# Fitting a nanobody around an arginine on a ProQ/FinO protein

An arginine sits at the end of a run of three basic loop residues on our target, a ProQ/FinO domain-containing protein from Enterobacterales. The starting nanobody meets it with two aromatic rings, a leucine and an aspartate.

Target sequence: MANSCHVIAPEQTSVKVTKVSLHQSFSRVCKQWPELWPEWKRRRFRPVIHGIADKMHKHVKANPGELLTHADIARVMRFVTGQLSYLEQITEGADRYDLDGRPAGKATAKEEAYSRQRIAEINERIARKQDKGGGQGSGQNS

Starting nanobody: QVQLVESGGGLVQAGGSLRLSCAASGSTFGIDLMGWYRQAPGKQRELVAAIFDDGTIDYADSVKGRFTLSRDNAKNTVYLQMNSLKPEDTAVYYCNVYVGGEYWGQGTQVTVSS

Predicted structure:
């Protein structure tokens, strides 16, 4: 009778169904394309060209043995393009960068207008939560 | 929906210390990232420190070695211990949380006098 097998086994044999963290997804993407967002650890994301996610997805499709996944790309792109600091950079004539970190396009006036709309939506959402949660000097809940 | 409550700011002399806290409440399941940004008048908001759900912490170079971020997962709260404060640390400090979207606190003023 194997006493106990306190053997570390239970702890080490726990199969973690490990959700890949957002940080890990960023590490994978930015390791593959180190020139894309060199300041990603400071949460500074310069604007990217249209179709950049498609190019990233093409890489994953062509390299099925690598750790980088389609989900990593989708998660990173959703995070980046939803940041106020990213959207604020989308002004008419602003550079858009390719996977090699080179200017490869310009933001248009239409893109600026769309970005301003998204910024307004995000700011309104934040303001409503601060009013409800703050409880200080702000007006009553709706 | 997530509410953030910041506390701990104030006025302190150079060389002093402050501890900021930020508690997240509401729909907080699955927080990916919590941390602090700061913004001095006329400057862009910048990252100070942030902790991911896997425990990885990023610090701005300007605060590394002086500031320590920690987290109490049971309370969904992060703490920023700020030591050896300098006048250039003067700013409004904002709590930032990502959980299916970006959330910001109202900000707390830190003023470091010389």
């Amino acid at each position: 009778m194997a006493n106990s097998c306190h053997v570390i086994a239970p702890e080490q044999t726990s199969v973690k169904v490990t959700k890949v963290s957002l940080h890990q997804s960023f590490s994978r993407v930015c390791k593959q394309w180190p020139e894309l967002w060199p300041e990603w650890k400071r949460r500074r994301f310069r604007p990217v060209i249209h179709g950049i996610a498609d190019k990233m997805h093409k890489h994953v499709k062509a390299n099925p043995g690598e750790l980088l996944t389609h989900a990593d790309i989708a998660r990173v792109m959703r995070f980046v393009t939803g940041q106020l600091s990213y959207l604020e950079q989308i002004t008419e004539g602003a550079d858009r960068y390719d996977l090699d970190g080179r200017p490869a396009g310009k933001a248009t006036a239409k893109e600026e207008a769309y970005s301003r709309q998204r910024i307004a939506e995000i700011n309104e959402r934040i303001a409503r939560k601060q009013d409800k949660g703050g409880g200080q000097g702000s007006g009553q809940n709706s | 929906q997530v509410q953030l409550v910041e506390s701990g700011g104030g006025l302190v002399q150079a060389g002093g210390s402050l501890r900021l806290s930020c508690a997240a409440s509401g729909s907080t399941f699955g927080i990916d990232l919590m941390g602090w940004y700061r913004q001095a008048p006329g400057k862009q908001r910048e990252l100070v420190a942030a902790i991911f759900d896997d425990g990885t912490i990023d610090y701005a170079d300007s605060v590394k070695g002086r500031f320590t971020l920690s987290r109490d997962n049971a309370k969904n709260t992060v703490y920023l211990q700020m030591n050896s404060l300098k006048p250039e640390d003067t700013a409004v400090y904002y709590c930032n949380v990502y959980v299916g979207g970006e959330y910001w606190g109202q900000g707390t003023q830190v003023t470091v006098s010389s």

Numbering is sequential along each chain, with no antibody scheme, which makes that arginine R43. Elsewhere, the binder's CDR2 lies against the target's S21, L22 and H23, while CDR1 and CDR3 both touch the target's F79.

The structures here are predicted, and every binding outcome is computed from them rather than measured. Each variant is compared with the baseline, the best design so far.

## D54N + Y103L

The binder's D54, in CDR2, hydrogen-bonds to the target's S21, while Y103 in CDR3 grazes the target's R125 and K129. Evaluated together, D54N + Y103L give a looser predicted binder than the baseline.

N54 keeps the hydrogen bond, but L103 finds no lasting contact, and the binder's L47 comes away from the target's R42. The cost could lie in the lost charge, the lost ring or both.

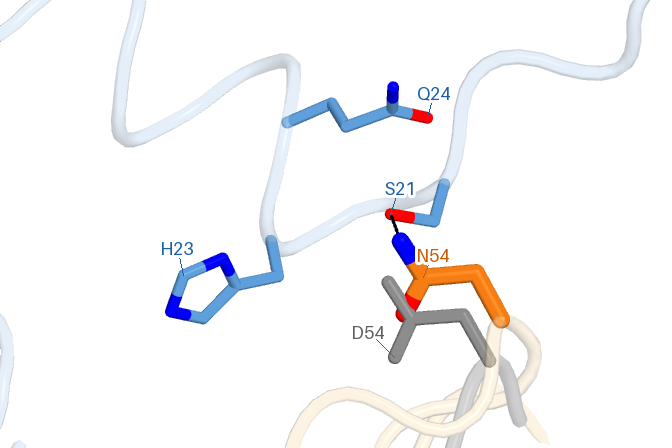
D54N near S21, H23 and Q24, with the old side chain in gray, the new one in orange and target residues in blue. In every panel, a dashed line is a polar contact in that particular model; some don't hold up in repeat predictions, and the text doesn't count them.

## F52M + D54Q

In CDR2, F52 rests against the target's L22, H23 and R43, and D54 against its S21. The model suggests that F52M + D54Q leaves affinity far lower than before.

No reliable binding arrangement emerges. Flexible methionine may be a poor substitute for a flat ring, though the longer glutamine could share the blame.

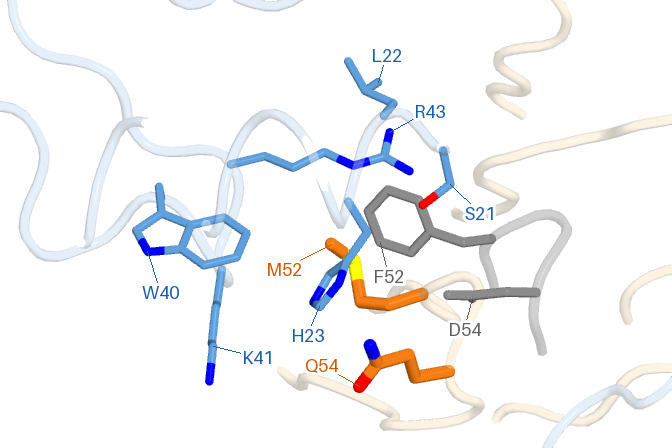
F52M + D54Q among the target's S21, L22, H23 and R43.

## D32P + T56M

D32 in CDR1 forms a salt bridge with the target's K19 and touches its L22; T56 in CDR2 leans on the target's H23. D32P + T56M likely makes the nanobody a much looser binder than the baseline.

The prediction cannot place this variant with confidence. Proline removes a charge and restricts the backbone, and methionine may be too long for its spot, but their effects cannot be separated.

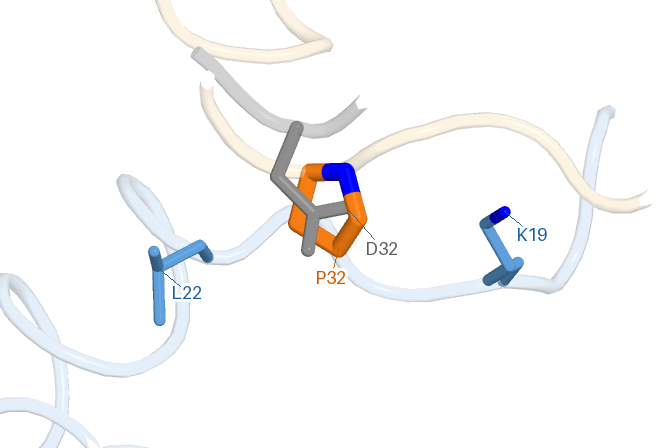
D32P beside the target's K19 and L22.

## T56S

This edit removes just a methyl group from the CDR2 threonine that touches the target's H23. With T56S, predicted binding weakens.

Serine only brushes H23, which suggests that the methyl supplies useful nonpolar contact with the histidine ring.

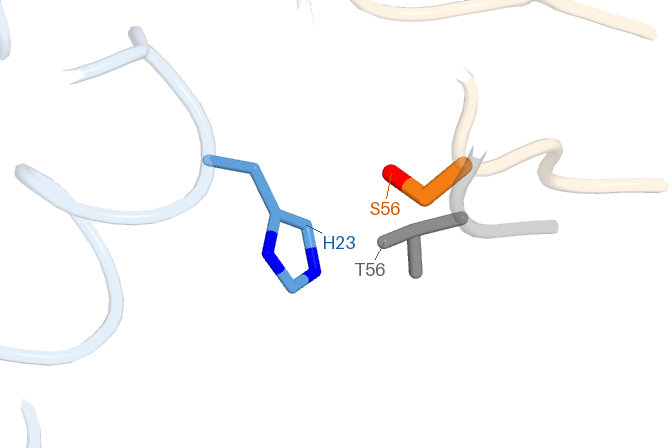
T56S next to the target's H23.

## Y103G

The binder's Y103, in light contact with the target's R125 and K129, loses its whole side chain. Versus the baseline, the Y103G variant is probably the weaker binder.

Glycine makes no consistent contact, and the nanobody shifts. New hydrogen bonds, from the binder's G30 backbone to the target's K19 and from the binder's Y37 to the target's Q83, do not compensate. The tyrosine may help shape CDR3, an idea that also fits the earlier variant containing Y103L.

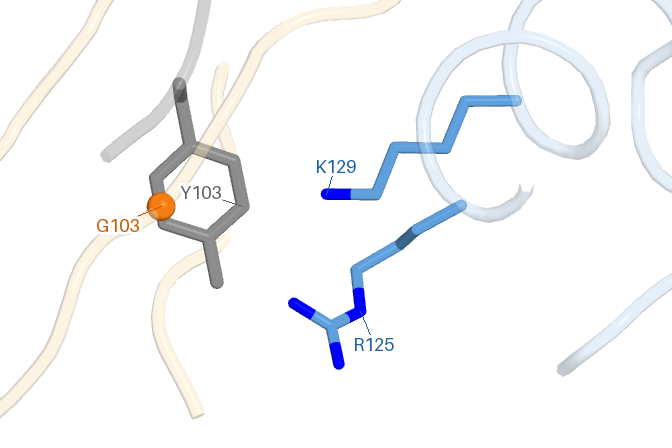
Y103G with the target's R125 and K129.

## F52R + D54E

The binder's F52 ring, against the target's L22, H23 and R43, becomes a positive side chain, while D54, partner of the target's S21, grows by one carbon. In the F52R + D54E variant, predicted recognition of the target is far poorer than in the baseline.

There is no trustworthy complex to inspect. An arginine facing R43 could plausibly be repelled, although the glutamate may contribute too.

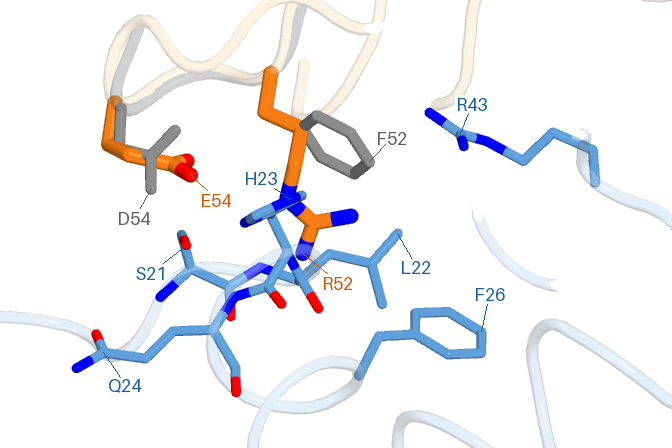
F52R + D54E overlaid on the baseline's pose, near the target's S21, L22, H23 and R43.

## F52P + Y98D

Two binder rings change: F52, touching the target's L22, H23 and R43, and Y98 in CDR3, touching the target's F79. The test of F52P + Y98D yields a binder predicted to be much looser than the baseline.

Its position on the target is uncertain. Both aromatic contacts are presumably gone, and aspartate is an unlikely partner for a nonpolar phenylalanine. Either edit might be enough to explain the drop.

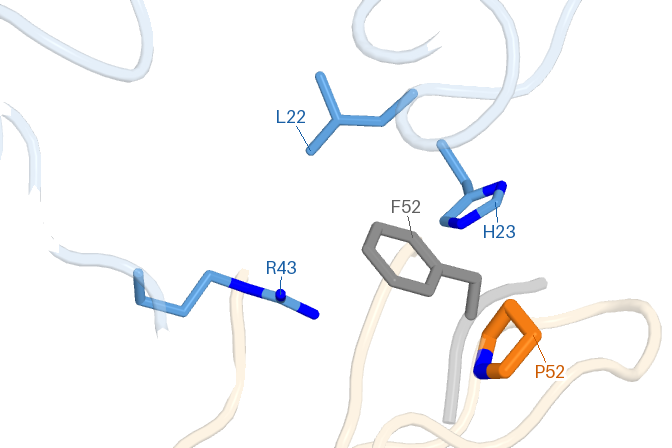
F52P superimposed on the baseline's pose, with the target's L22, H23 and R43.

## F52Y

Here the binder's ring against the target's L22, H23 and R43 acquires a hydroxyl. The model suggests that F52Y leaves affinity higher than before, and this variant replaces the starting design as the baseline.

Y52 still touches L22 and H23 and now hydrogen-bonds to R43. Keeping the ring while adding a polar partner for the arginine probably explains the gain, which comes despite the binder's D32 losing its salt bridge to the target's K19.

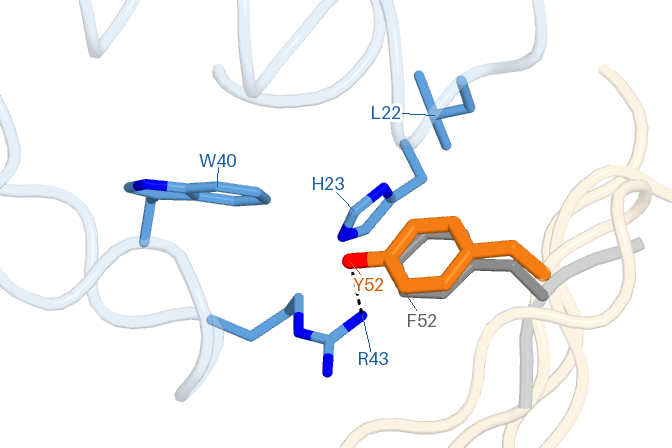
F52Y among the target's L22, H23, W40 and R43.

## E102T

In the new baseline, E102 in CDR3 lies against the target's Q83 and hydrogen-bonds to the backbone of its L84. E102T likely makes the nanobody a looser binder.

Threonine just skims Q83, the hydrogen bond disappears and the binder moves. Glutamate's reach and its carboxylate, a good acceptor for a backbone NH, both seem suited to this spot.

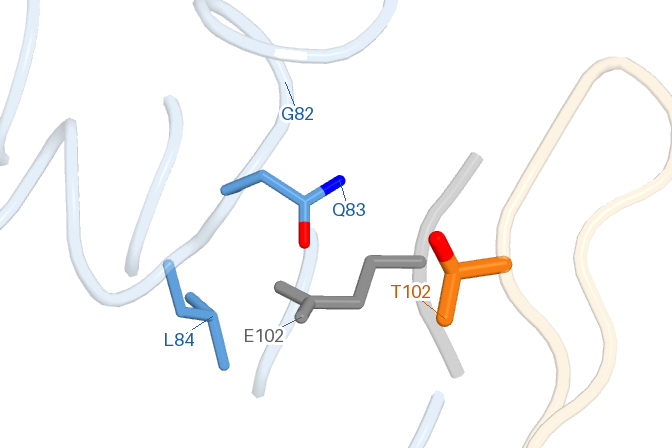
E102T beside the target's G82, Q83 and L84.

## Y52G

The binder's Y52 contacts the target's L22 and H23 and hydrogen-bonds to its R43. With Y52G, computed binding weakens sharply.

The model no longer settles on a convincing complex. This single edit isolates position 52, and it suggests that the ring is an anchor, although glycine may also loosen the loop.

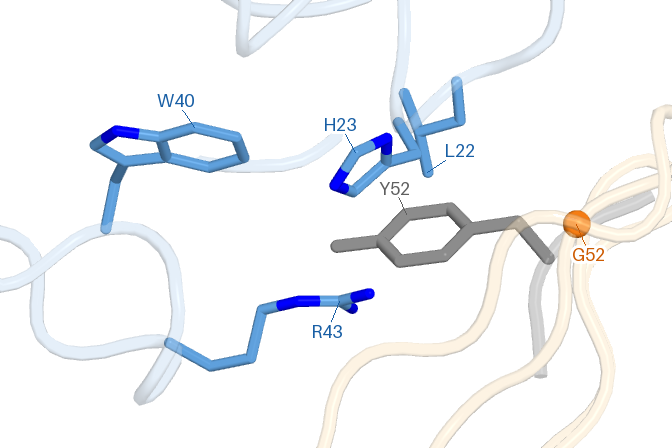
Y52G with the target's L22, H23, W40 and R43.

## D58T

D58 in CDR2 rests on the target's K41 and forms a salt bridge with its R43. Against the baseline, the D58T variant is probably the weaker binder.

Threonine loses the salt bridge and hardly reaches K41. The nanobody shifts, pairing its D53 with the target's R75 and its Q106 with the target's K129, without making up the difference. A short, branched side chain may fit this basic loop poorly, quite apart from the lost charge.

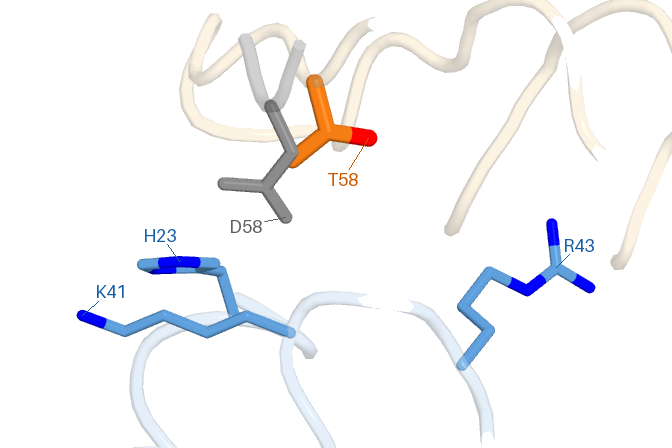
D58T near the target's H23, K41 and R43.

## T56I + Y98F

Each edit removes a binder hydroxyl, from T56 on the target's H23 and from Y98 on the target's F79. In the T56I + Y98F variant, modelled recognition is improved over the baseline, so both edits are carried forward with F52Y.

I56 and F98 keep the same partners, while a shift in pose gives the binder's D53 a salt bridge to the target's R75. More nonpolar side chains may sit better on the two target rings, but neither edit can take the credit alone.

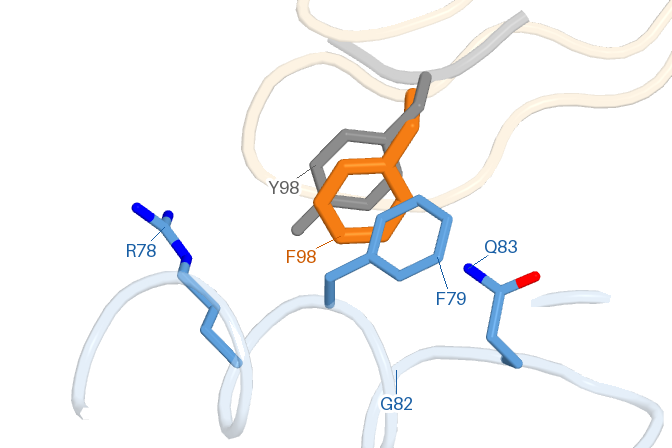
Y98F beside the target's R78, F79, G82 and Q83.

## Y52Q + G100E

The binder's Y52 still engages the target's L22, H23 and R43, whereas G100 in CDR3 only grazes the target's R78. The model suggests that Y52Q + G100E leaves affinity much lower than before.

No dependable pose is found. Glutamine can form hydrogen bonds but has no ring, so the result fits the other losses at position 52. Adding a side chain at position 100 could also strain CDR3.

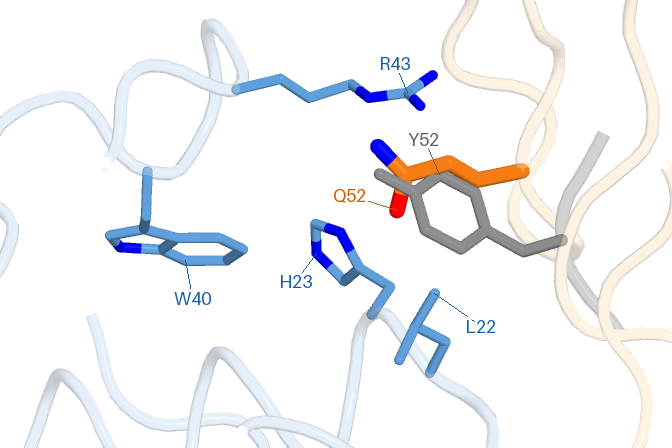
Y52Q facing the target's L22, H23, W40 and R43.

## G30V + G101S

G30 in CDR1 has no persistent target contact, and G101 in CDR3 lightly touches the target's R125. G30V + G101S likely makes for a looser binder than the baseline.

V30 stays out of contact and S101 remains marginal, so the contacts do not explain the loss. One of the loops may prefer glycine's backbone freedom.

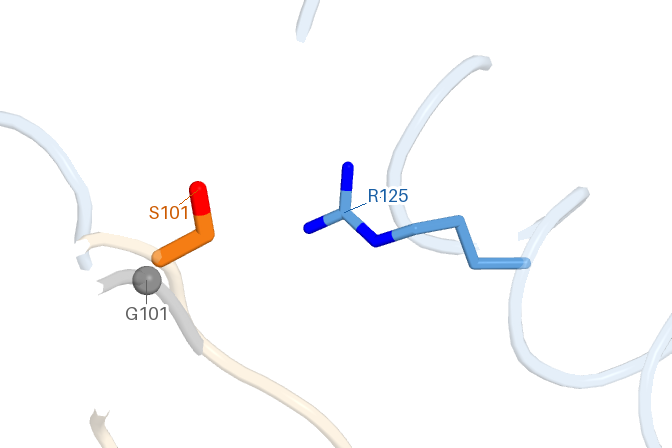
G101S next to the target's R125.

## L33I + D58N

L33 in CDR1 touches the target's R43 and F79, while the binder's D58 meets the target's K41 and pairs with the charge of R43. With L33I + D58N, predicted binding improves, and both edits join the baseline.

I33 keeps the same contacts. N58 stays against K41 and trades the salt bridge for a hydrogen bond to that lysine's backbone. R43 loses its hydrogen bond to the binder's Y52 but gains others to the binder's Y37 and N96. This rearrangement may be the benefit, though it cannot be assigned to one edit.

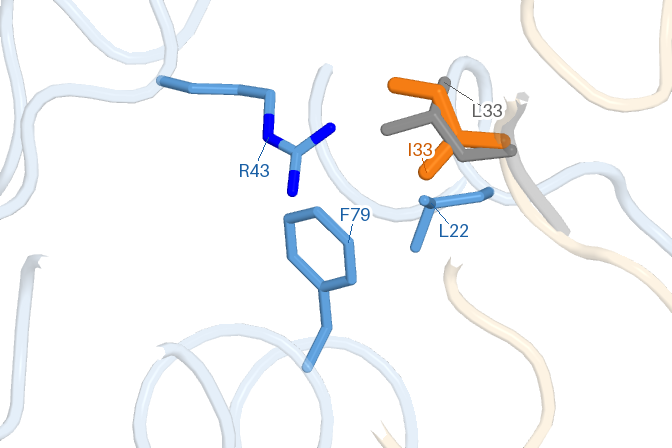
L33I among the target's L22, R43 and F79.

## N96L + E102D

Both CDR3 residues now hold the target's R43, N96 by a hydrogen bond and E102 by a salt bridge. E102 also contacts the target's Q83, L84 and R125. Versus the baseline, the N96L + E102D variant is probably the weaker binder by far.

The predicted complex is too uncertain to read. Leucine's side chain cannot hydrogen-bond and aspartate has less reach, so together they may dismantle the network around R43.

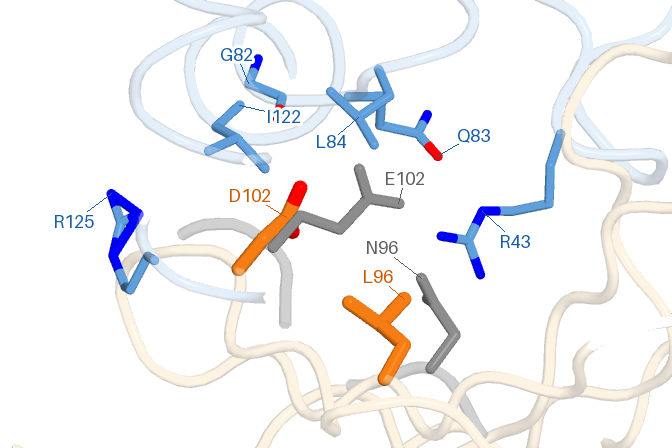
N96L + E102D with the target's R43, Q83, L84 and R125.

## The final design: L33I + F52Y + T56I + D58N + Y98F

The best design carries these five edits. Its interface is confidently modelled, and it is predicted to bind far better than the starting nanobody.

Final sequence: QVQLVESGGGLVQAGGSLRLSCAASGSTFGIDIMGWYRQAPGKQRELVAAIYDDGIINYADSVKGRFTLSRDNAKNTVYLQMNSLKPEDTAVYYCNVFVGGEYWGQGTQVTVSS

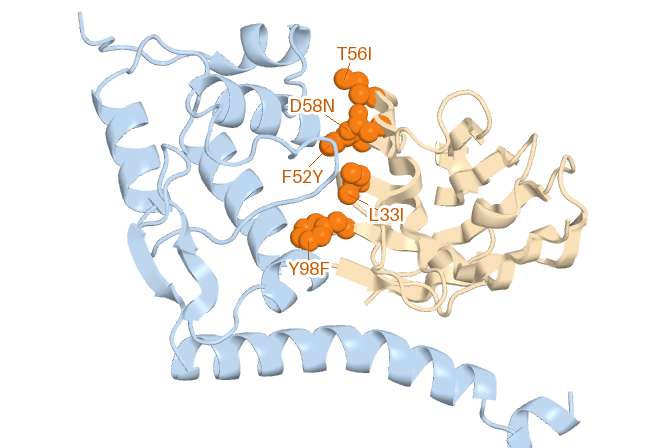
The whole final complex, with the target in pale blue, the binder in pale orange and side chains that differ from the start as orange spheres.

## What this target wants

The predictions favor an aromatic ring at binder position 52, preferably tyrosine, against the target's L22 and H23. Every variant without that ring fares far worse, although only Y52G tests its removal alone. They also favor nonpolar contacts, with the binder's I56 on the target's H23 and the binder's I33 and F98 on the target's F79, each introduced as part of a pair.

Around the target's R43, the favored design supplies polar partners: Y37, N96 and a full-length glutamate at 102, which also reaches the target's L84 backbone. Binder position 58 need not be acidic, since asparagine, alongside I33, works against the target's K41. Acids elsewhere complement this basic surface, with the binder's D32 and D53 meeting the target's R75 and the binder's D61 meeting the target's R42.

The predictions argue against serine at binder position 56, threonine at 58 or 102, and stripping away Y103. Paired edits also counsel caution about replacing D32, D54, N96 or the loop glycines, and about putting a charge at 98. Even a residue that makes little contact with the target may not be free to change.